# Fitting a nanobody to a fungal LAMTOR5

Our starting design is a nanobody of 125 residues, modelled with its CDR2 and CDR3 loops against a largely hydrophobic patch. The target is late endosomal/lysosomal adaptor and MAPK and MTOR activator 5 (LAMTOR5) from Pezizales, or possibly one domain of it.

Target sequence: MDPSAITRFLDGVMASPSVSGAILINAQDGLCLGATGKAREDDAPQLLVASRKACDQDGVGCVQIRGGKVSLQLGEKVLVGVFKDV

Starting nanobody: QVQLVESGGGLVQAGGSLRLACIASGRTFSIALVAWFRQAPGKEREFVAAISWDFGLKYYGESVKGRFTISRDNAKNTVYLQMNRLKPEDTAVYFCAAQEEYTLDVDNEEKYSFWGQGTQVTVSS

Structure prediction before any mutation:
Amino acid sequence: MDPSAITRFLDGVMASPSVSGAILINAQDGLCLGATGKAREDDAPQLLVASRKACDQDGVGCVQIRGGKVSLQLGEKVLVGVFKDV
Amino acid sequence: QVQLVESGGGLVQAGGSLRLACIASGRTFSIALVAWFRQAPGKEREFVAAISWDFGLKYYGESVKGRFTISRDNAKNTVYLQMNRLKPEDTAVYFCAAQEEYTLDVDNEEKYSFWGQGTQVTVSS
């Protein structure tokens, strides 16, 4: 996974007006590939575990972490978490 | 600049399958999202599917879920649309499009800066 592609991805997600944080996680081993804004690298294990129950058949879900809502998208290789301001 | 060329369109019987290809060239390192859109005569352009270039995250329009599969061959800079169980209402010109920003609204055609010429898919009953 190209480090510059990770940065471009997180920057693109953060450009959305309601987004306060973003995290990209390796879906197979739970390694945080990058985290920005309100997201922290150590959120990755909890979010990966939560995605197993919270995500539907299309990989889409929502969970609460540290009092905030995180939108999840689970793919084959990566899990995306998007922290949003309310 | 990014150039996109579609191929694989044609005439097929209902229930059949086709595989479309979108071959990217130019500044392919700058691509973030690639999508397929389609337009039937007299209708507005409709989002079909999208894939993130580097991460393989896949997105589908509701009318094609379970029948169409989008994929990417990184070695060939090519995005594929496998269309199964085709119906007459799938008849349209299919366009490949690319954008250089990862956006959450992947179905917003206004965000796509580069477009192919389109390939005709015709599904006969």
């Amino acid at each position: 996974m190209d480090p510059s592609a990770i940065t471009r991805f997180l920057d693109g997600v953060m450009a959305s007006p309601s987004v306060s944080g973003a995290i990209l996680i390796n879906a197979q081993d739970g390694l945080c590939l990058g985290a920005t804004g309100k997201a922290r690298e150590d959120d990755a294990p909890q979010l990966l575990v939560a995605s197993r129950k919270a995500c539907d058949q299309d990989g889409v879900g929502c969970v609460q972490i540290r009092g905030g809502k995180v939108s999840l998208q689970l793919g084959e290789k990566v899990l995306v978490g998007v922290f949003k301001d309310v | 600049q990014v150039q996109l060329v579609e191929s694989g369109g044609g005439l097929v019987q209902a229930g059949g399958s086709l595989r479309l290809a979108c071959i990217a060239s130019g500044r392919t390192f700058s691509i973030a999202l690639v999508a397929w859109f389609r337009q039937a005569p007299g209708k507005e352009r409709e989002f079909v599917a999208a894939i993130s270039w580097d991460f393989g995250l896949k997105y589908y329009g509701e009318s094609v879920k379970g029948r169409f599969t989008i994929s990417r061959d990184n070695a060939k800079n090519t995005v594929y649309l496998q269309m199964n169980r085709l119906k007459p209402e799938d008849t349209a010109v299919y366009f490949c499009a690319a954008q250089e920003e990862y956006t959450l609204d992947v179905d917003n055609e206004e965000k796509y800066s580069f477009w192919g010429q389109g390939t005709q898919v015709t599904v006969s009953s």

Numbering is sequential along each chain, not by an antibody scheme. Every structure and binding effect here is computed, and nothing has been made or measured.

From CDR2, Phe55 and Leu57 reach the target's helical Phe9 and nearby strand residues, while Tyr59 meets Gln73. From CDR3, Tyr102 and Leu104 lie along the helix. Two salt bridges join the binder's Asp54 and framework Lys65 to the target's Arg8 and Asp58, respectively.

Mutations are always in the binder, and each candidate is compared with the parent, the best design so far.

## 1. Tyr102→Leu

We begin in CDR3, where Tyr102 rests on the target's Arg8 and Phe9. With leucine, the binder is likely far looser than the parent. No reliable pose emerges, suggesting that a branched aliphatic chain cannot replace the ring's flat face.

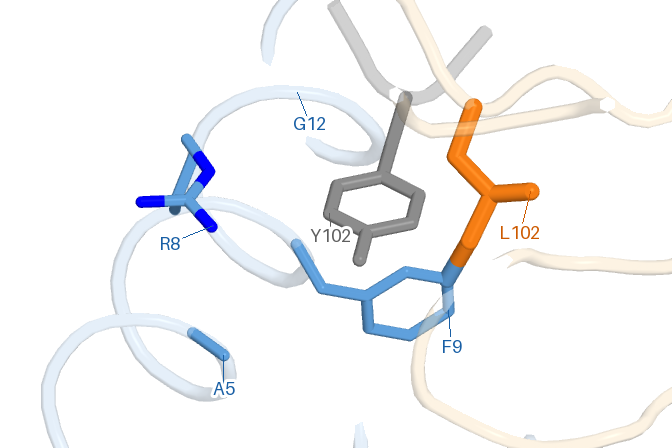
Tyr102→Leu near the target's Arg8 and Phe9, with the old side chain gray, the new one orange and target residues blue. Throughout, dashed lines are the polar contacts of just the one model drawn; some don't hold up in repeat predictions, and the text doesn't count them.

## 2. Asp54→Gly

In CDR2, Asp54 touches the target's Ala5 and pairs with Arg8. Judged against the parent, the glycine variant's predicted hold is much looser. Glycine keeps no steady contact, and having no side chain may also leave the loop too flexible.

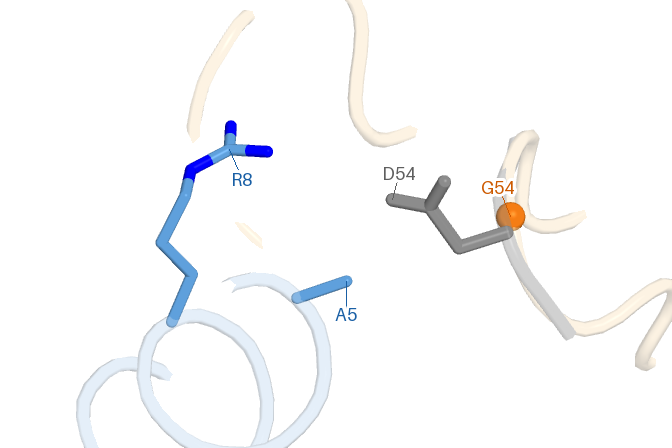
Asp54→Gly beside the target's Ala5 and Arg8.

## 3. Tyr102→Phe and Leu104→Val

Tyr102 covers the target's Arg8 and Phe9, and Leu104 meets Val13. The computed verdict on changing both is neutral. Phe102 now touches Phe9 and Val13, Val104 touches Val13 and Ser16, and the binder's Lys65 loses its salt bridge. Both mutations might be harmless, or their effects might cancel.

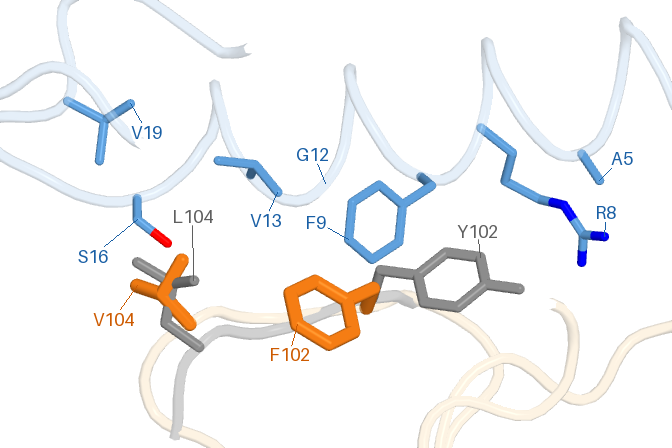
Tyr102→Phe and Leu104→Val with the target's Phe9, Val13 and Ser16.

## 4. Leu57→His

Leu57, in CDR2, nestles among the target's Phe9, Val78 and Val80. The histidine variant likely binds far more loosely, and has no dependable pose. A polar ring probably sits poorly among these greasy side chains.

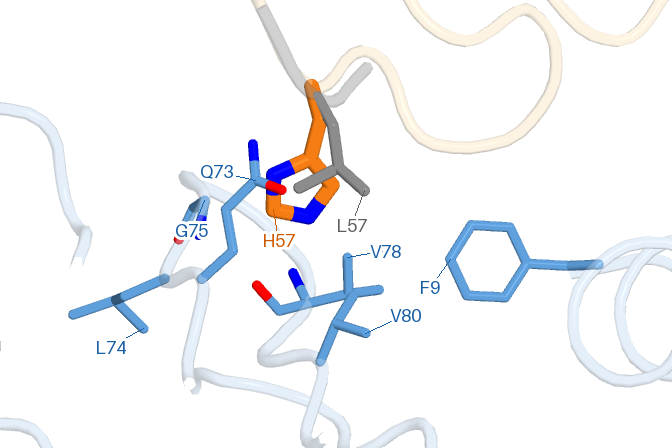
Leu57→His laid onto the parent's pose, near the target's Phe9, Val78 and Val80.

## 5. Leu104→Thr

Back in CDR3, Leu104 leans on the target's Val13. With threonine, the predicted hold is looser than the parent's. Thr104 hydrogen-bonds to Ser16 and touches Val82, but leaves Val13. Exposed hydrogen bonds compete with water, so they may not repay the lost hydrophobic contact.

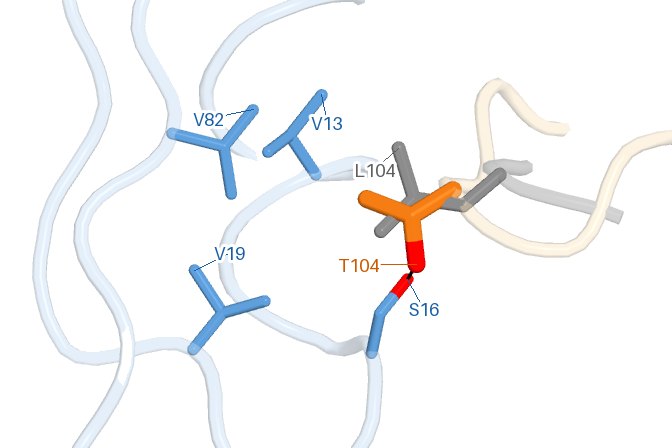
Leu104→Thr among the target's Val13, Ser16 and Val82.

## 6. Leu57→Arg and Tyr59→Asp

Here Leu57 contacts the target's Phe9, Val78 and Val80, and Tyr59 lies against Gln73. The verdict is a large predicted loss, with no trustworthy pose. Burying arginine's charge is a plausible cause, though we cannot separate it from the aspartate's effect.

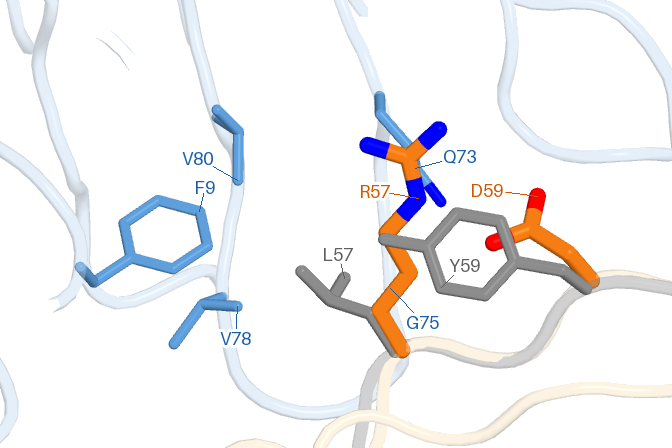
Leu57→Arg and Tyr59→Asp laid onto the parent's pose, near the target's Phe9, Gln73, Val78 and Val80.

## 7. Leu104→Glu

Now Leu104, the partner of the target's Val13, becomes glutamate. This binder is likely looser than the parent. Glu104 still touches Val13, but Tyr102 shifts from Arg8 to Val13, and the binder's Ser30 and Glu100 lose their backbone hydrogen bonds with Arg8. A carboxylate presumably suits this nonpolar spot poorly.

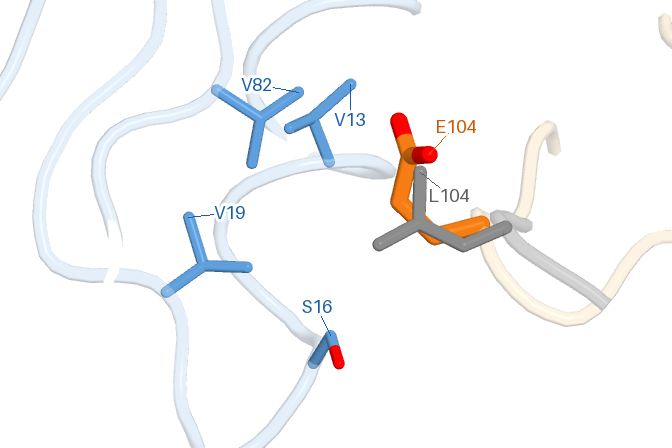
Leu104→Glu near the target's Val13 and Ser16.

## 8. Phe55→Leu and Tyr102→Thr

Phe55 fills a pocket lined by the target's Met1, Ala5, Ile6, Phe9, Leu24 and Val78, while Tyr102 covers Arg8 and Phe9. Against the parent, the modelled hold is far looser, and the pose is uncertain. Both rings flanking Phe9 are gone, and either loss could be responsible.

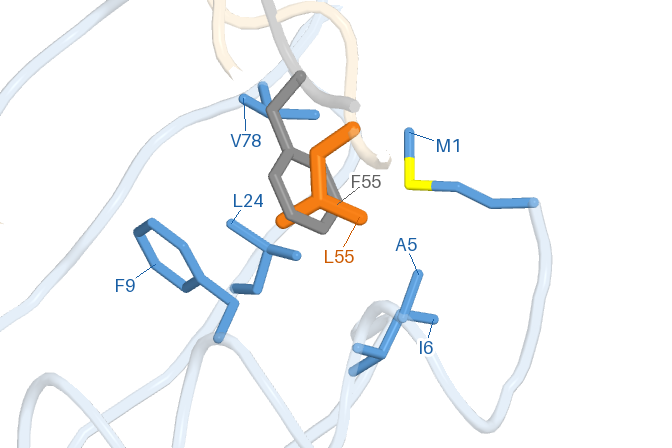
Phe55→Leu among the target's Met1, Ala5, Ile6, Phe9, Leu24 and Val78.

## 9. Ile31→Asp and Ala32→Asp

These CDR1 residues only graze the target's Arg8. The verdict is a large computed loss. Asp31 forms a salt bridge with Arg8, while Asp32 finds no steady partner. Meanwhile the binder's Asp54 loses both Arg8 and Ala5, and its Arg72 approaches the target's like-charged Lys77. The new bridge seems to come at the expense of the existing fit.

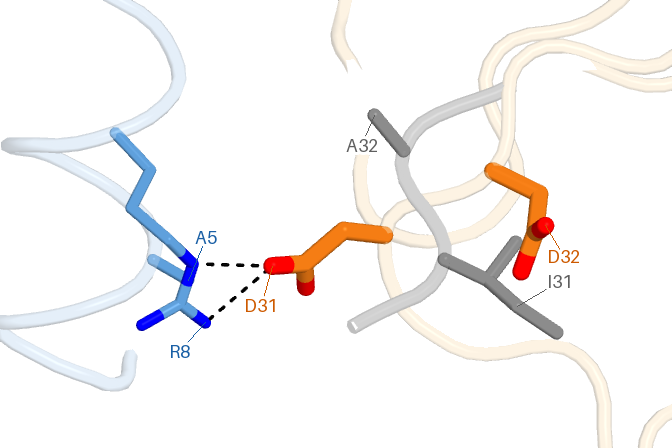
Ile31→Asp and Ala32→Asp with the target's Ala5 and Arg8.

## 10. Tyr102→Phe

This mutation removes only the hydroxyl from the ring on the target's Arg8 and Phe9. The binder is likely tighter, and becomes the new parent.

Phe102 lies on Phe9 and Val13, and the less polar ring apparently suits them well enough to outweigh losing the Ser30 and Glu100 backbone hydrogen bonds with Arg8. Looking back, Leu104→Val probably cancelled this benefit in candidate 3.

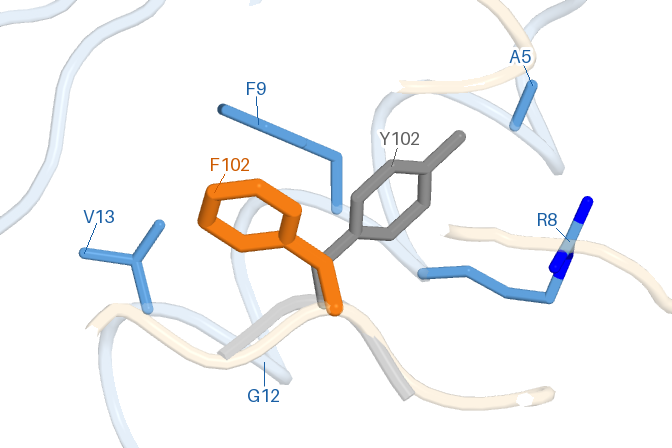
Tyr102→Phe near the target's Arg8, Phe9 and Val13.

## 11. Phe55→Ile and Phe102→Ser

Phe55 occupies its pocket between helix and strands, and Phe102 covers the target's Phe9 and Val13. Judged against the new parent, the predicted hold is much looser. No convincing pose remains, probably because too much hydrophobic surface is removed, though we cannot divide the blame.

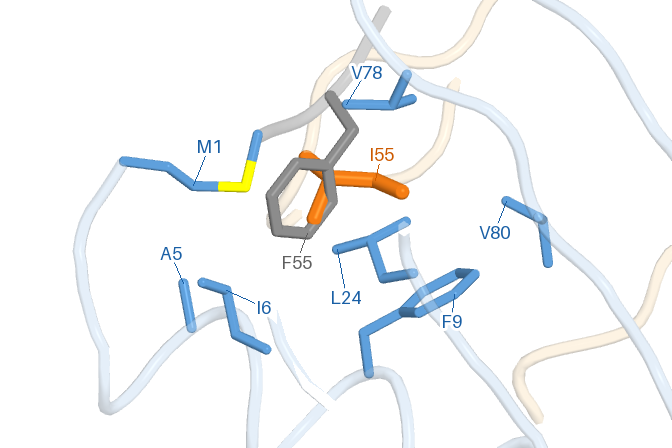
Phe55→Ile among the target's Met1, Ile6, Phe9, Leu24 and Val78.

## 12. Tyr59→Thr and Leu104→Tyr

In this parent, Tyr59 just brushes the target's Gln73, and Leu104 touches Val13, Ser16 and Val82. The verdict is a large predicted loss. Thr59 also only brushes Gln73. Tyr104 hydrogen-bonds to the target's Lys84 but leaves Val13, and the binder's Lys65 loses its salt bridge. Tyrosine may be too long here, although the threonine could contribute.

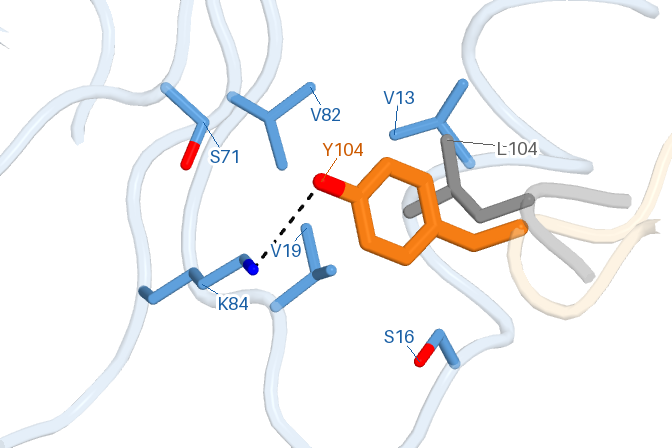
Leu104→Tyr near the target's Val13, Ser16, Val82 and Lys84.

## 13. Tyr59→Glu and Phe102→Tyr

Tyr59 skims the target's Gln73, while Phe102 rests on Phe9 and Val13. The resulting binder is likely looser than the parent. The contacts hardly change, so they explain little. Restoring the hydroxyl plausibly undoes the earlier gain, leaving glutamate's share unknown.

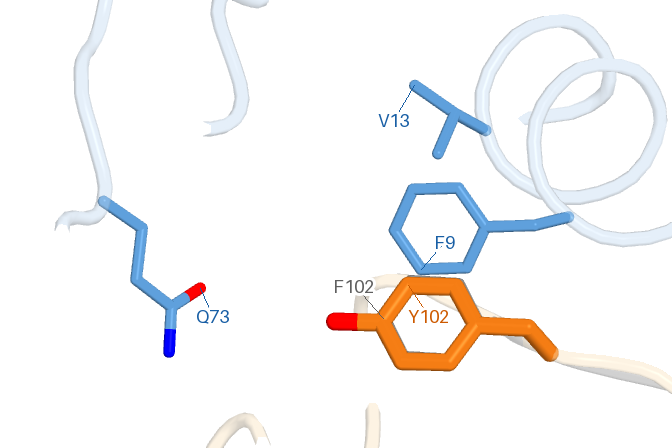
Phe102→Tyr with the target's Phe9, Val13 and Gln73.

## 14. Glu100→Asp and Phe102→Gly

In CDR3, Glu100 has only a glancing contact with the target's Arg8, and Phe102 sits on Phe9 and Val13. The modelled hold is far looser than the parent's, with no settled pose. The missing ring is the likelier cause, since even leucine could not replace it.

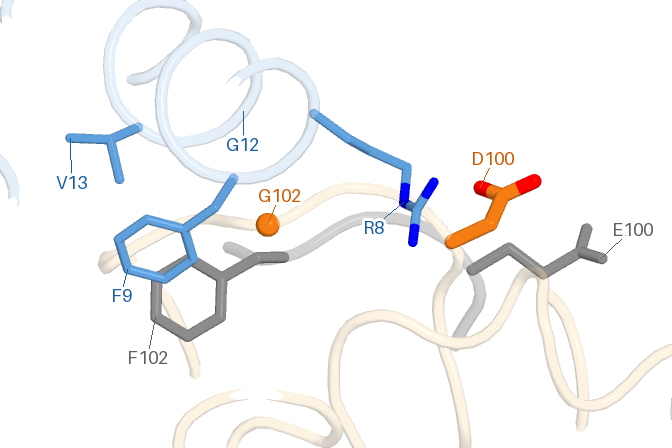
Glu100→Asp and Phe102→Gly near the target's Arg8, Phe9 and Val13.

## 15. Ser52→Glu and Asp54→Asn

In CDR2, Ser52 has no steady target contact, while Asp54 touches Ala5 and pairs with Arg8. The verdict is a predicted gain, and both mutations carry forward.

Glu52 reaches Phe9, perhaps with its methylene groups, and Asn54 keeps Ala5 without the salt bridge. The binder's Leu57 and Tyr59 also engage Gln73, the latter by a hydrogen bond. Neither mutation earns sole credit, but the trouble with glycine at 54 may have been lost bulk or rigidity more than lost charge.

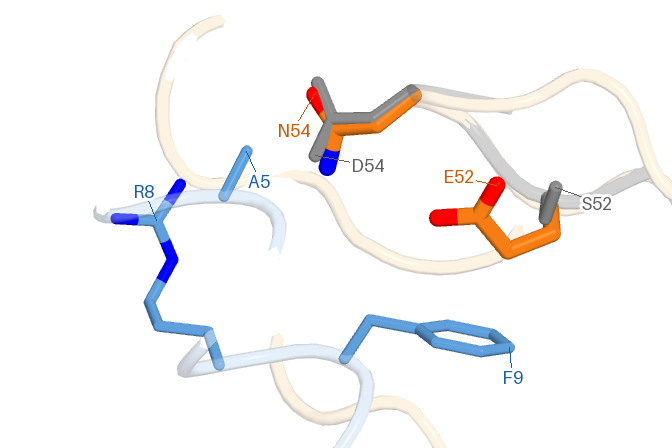
Ser52→Glu and Asp54→Asn beside the target's Ala5, Arg8 and Phe9.

## 16. Gln99→Thr and Glu101→Arg

Neither of these CDR3 residues touches the target steadily. The mutated binder is likely tighter, and takes over as parent. The new side chains make no steady contact either. Elsewhere, Lys65 settles against the target's Asp58, and Leu104 leaves Ser16. These shifts do not clearly explain the gain, which might reflect loop shape or overall charge.

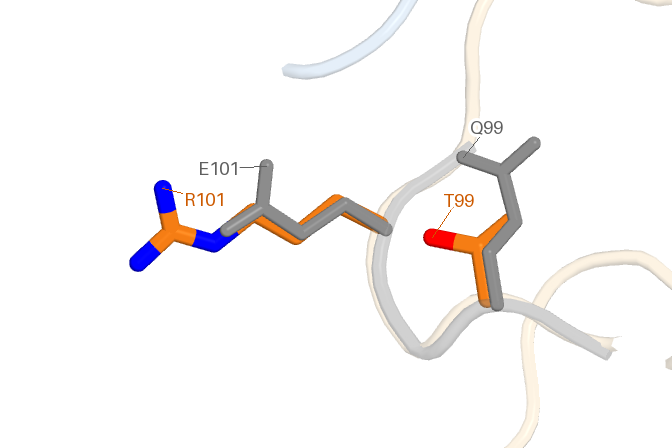
Gln99→Thr and Glu101→Arg, with no target residue close enough to draw.

## 17. Phe55→Leu and Leu104→Thr

Phe55 still fills its pocket, and Leu104 spans the target's Val13 and Val82. Against the parent, the predicted hold is much looser. Leu55 keeps Met1, Phe9 and Leu24 but loses Ala5, Ile6 and Val78. Thr104 keeps Val13 and trades Val82 for a hydrogen bond to Ser16. Threonine was already unfavorable alone, and an underfilled pocket probably adds to the cost.

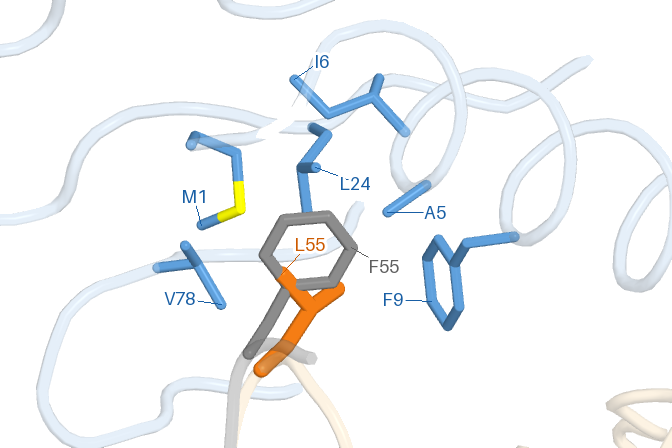
Phe55→Leu with the target's Met1, Ala5, Ile6, Phe9, Leu24 and Val78.

## 18. Phe102→Leu and Leu104→Phe

These mutations swap two CDR3 side chains: Phe102, on the target's Phe9 and Val13, and Leu104, on Val13 and Val82. The verdict is a large computed loss, without a credible pose. Composition is unchanged, so the ring's placement seems to matter, echoing candidate 1.

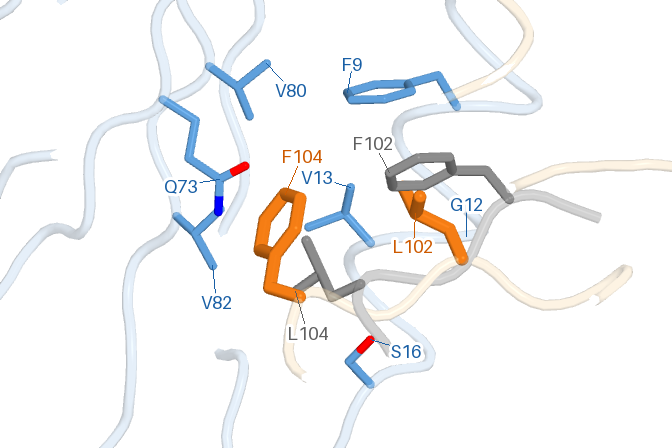
Phe102→Leu and Leu104→Phe near the target's Phe9, Val13 and Val82.

## What this target wants

The best design is candidate 16, carrying Ser52→Glu, Asp54→Asn, Gln99→Thr, Glu101→Arg and Tyr102→Phe. It has a confidently modelled interface and is predicted to bind far better than the start.

Final nanobody: QVQLVESGGGLVQAGGSLRLACIASGRTFSIALVAWFRQAPGKEREFVAAIEWNFGLKYYGESVKGRFTISRDNAKNTVYLQMNRLKPEDTAVYFCAATERFTLDVDNEEKYSFWGQGTQVTVSS

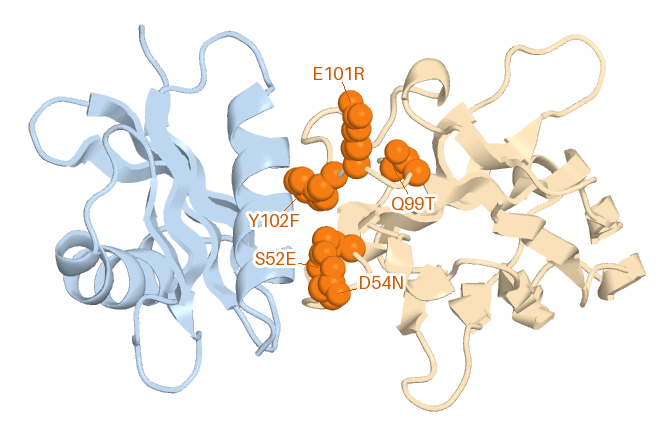
The final complex, with the target pale blue, the binder pale orange and side chains that differ from the start as orange spheres.

The predictions favor a closely fitted hydrophobic cluster around the target's Phe9. At binder position 102 they favor an aromatic ring, phenylalanine over tyrosine. Phenylalanine also suits the pocket at 55, though it was only ever replaced alongside other mutations. Leucine suits both 57, against Val78 and Val80, and 104, against Val13 and Val82.

Around that core, they favor Glu52 with Asn54, and Thr99 with Arg101, each supported only as a pair. Tyr59 remains on the target's Gln73, and Lys65 on its Asp58.

They disfavor shrinking the rings, glycine at 54, paired aspartates in CDR1, and polar or charged replacements for the two leucines. Above all, they argue against trading hydrophobic fit for an extra hydrogen bond or salt bridge at the rim.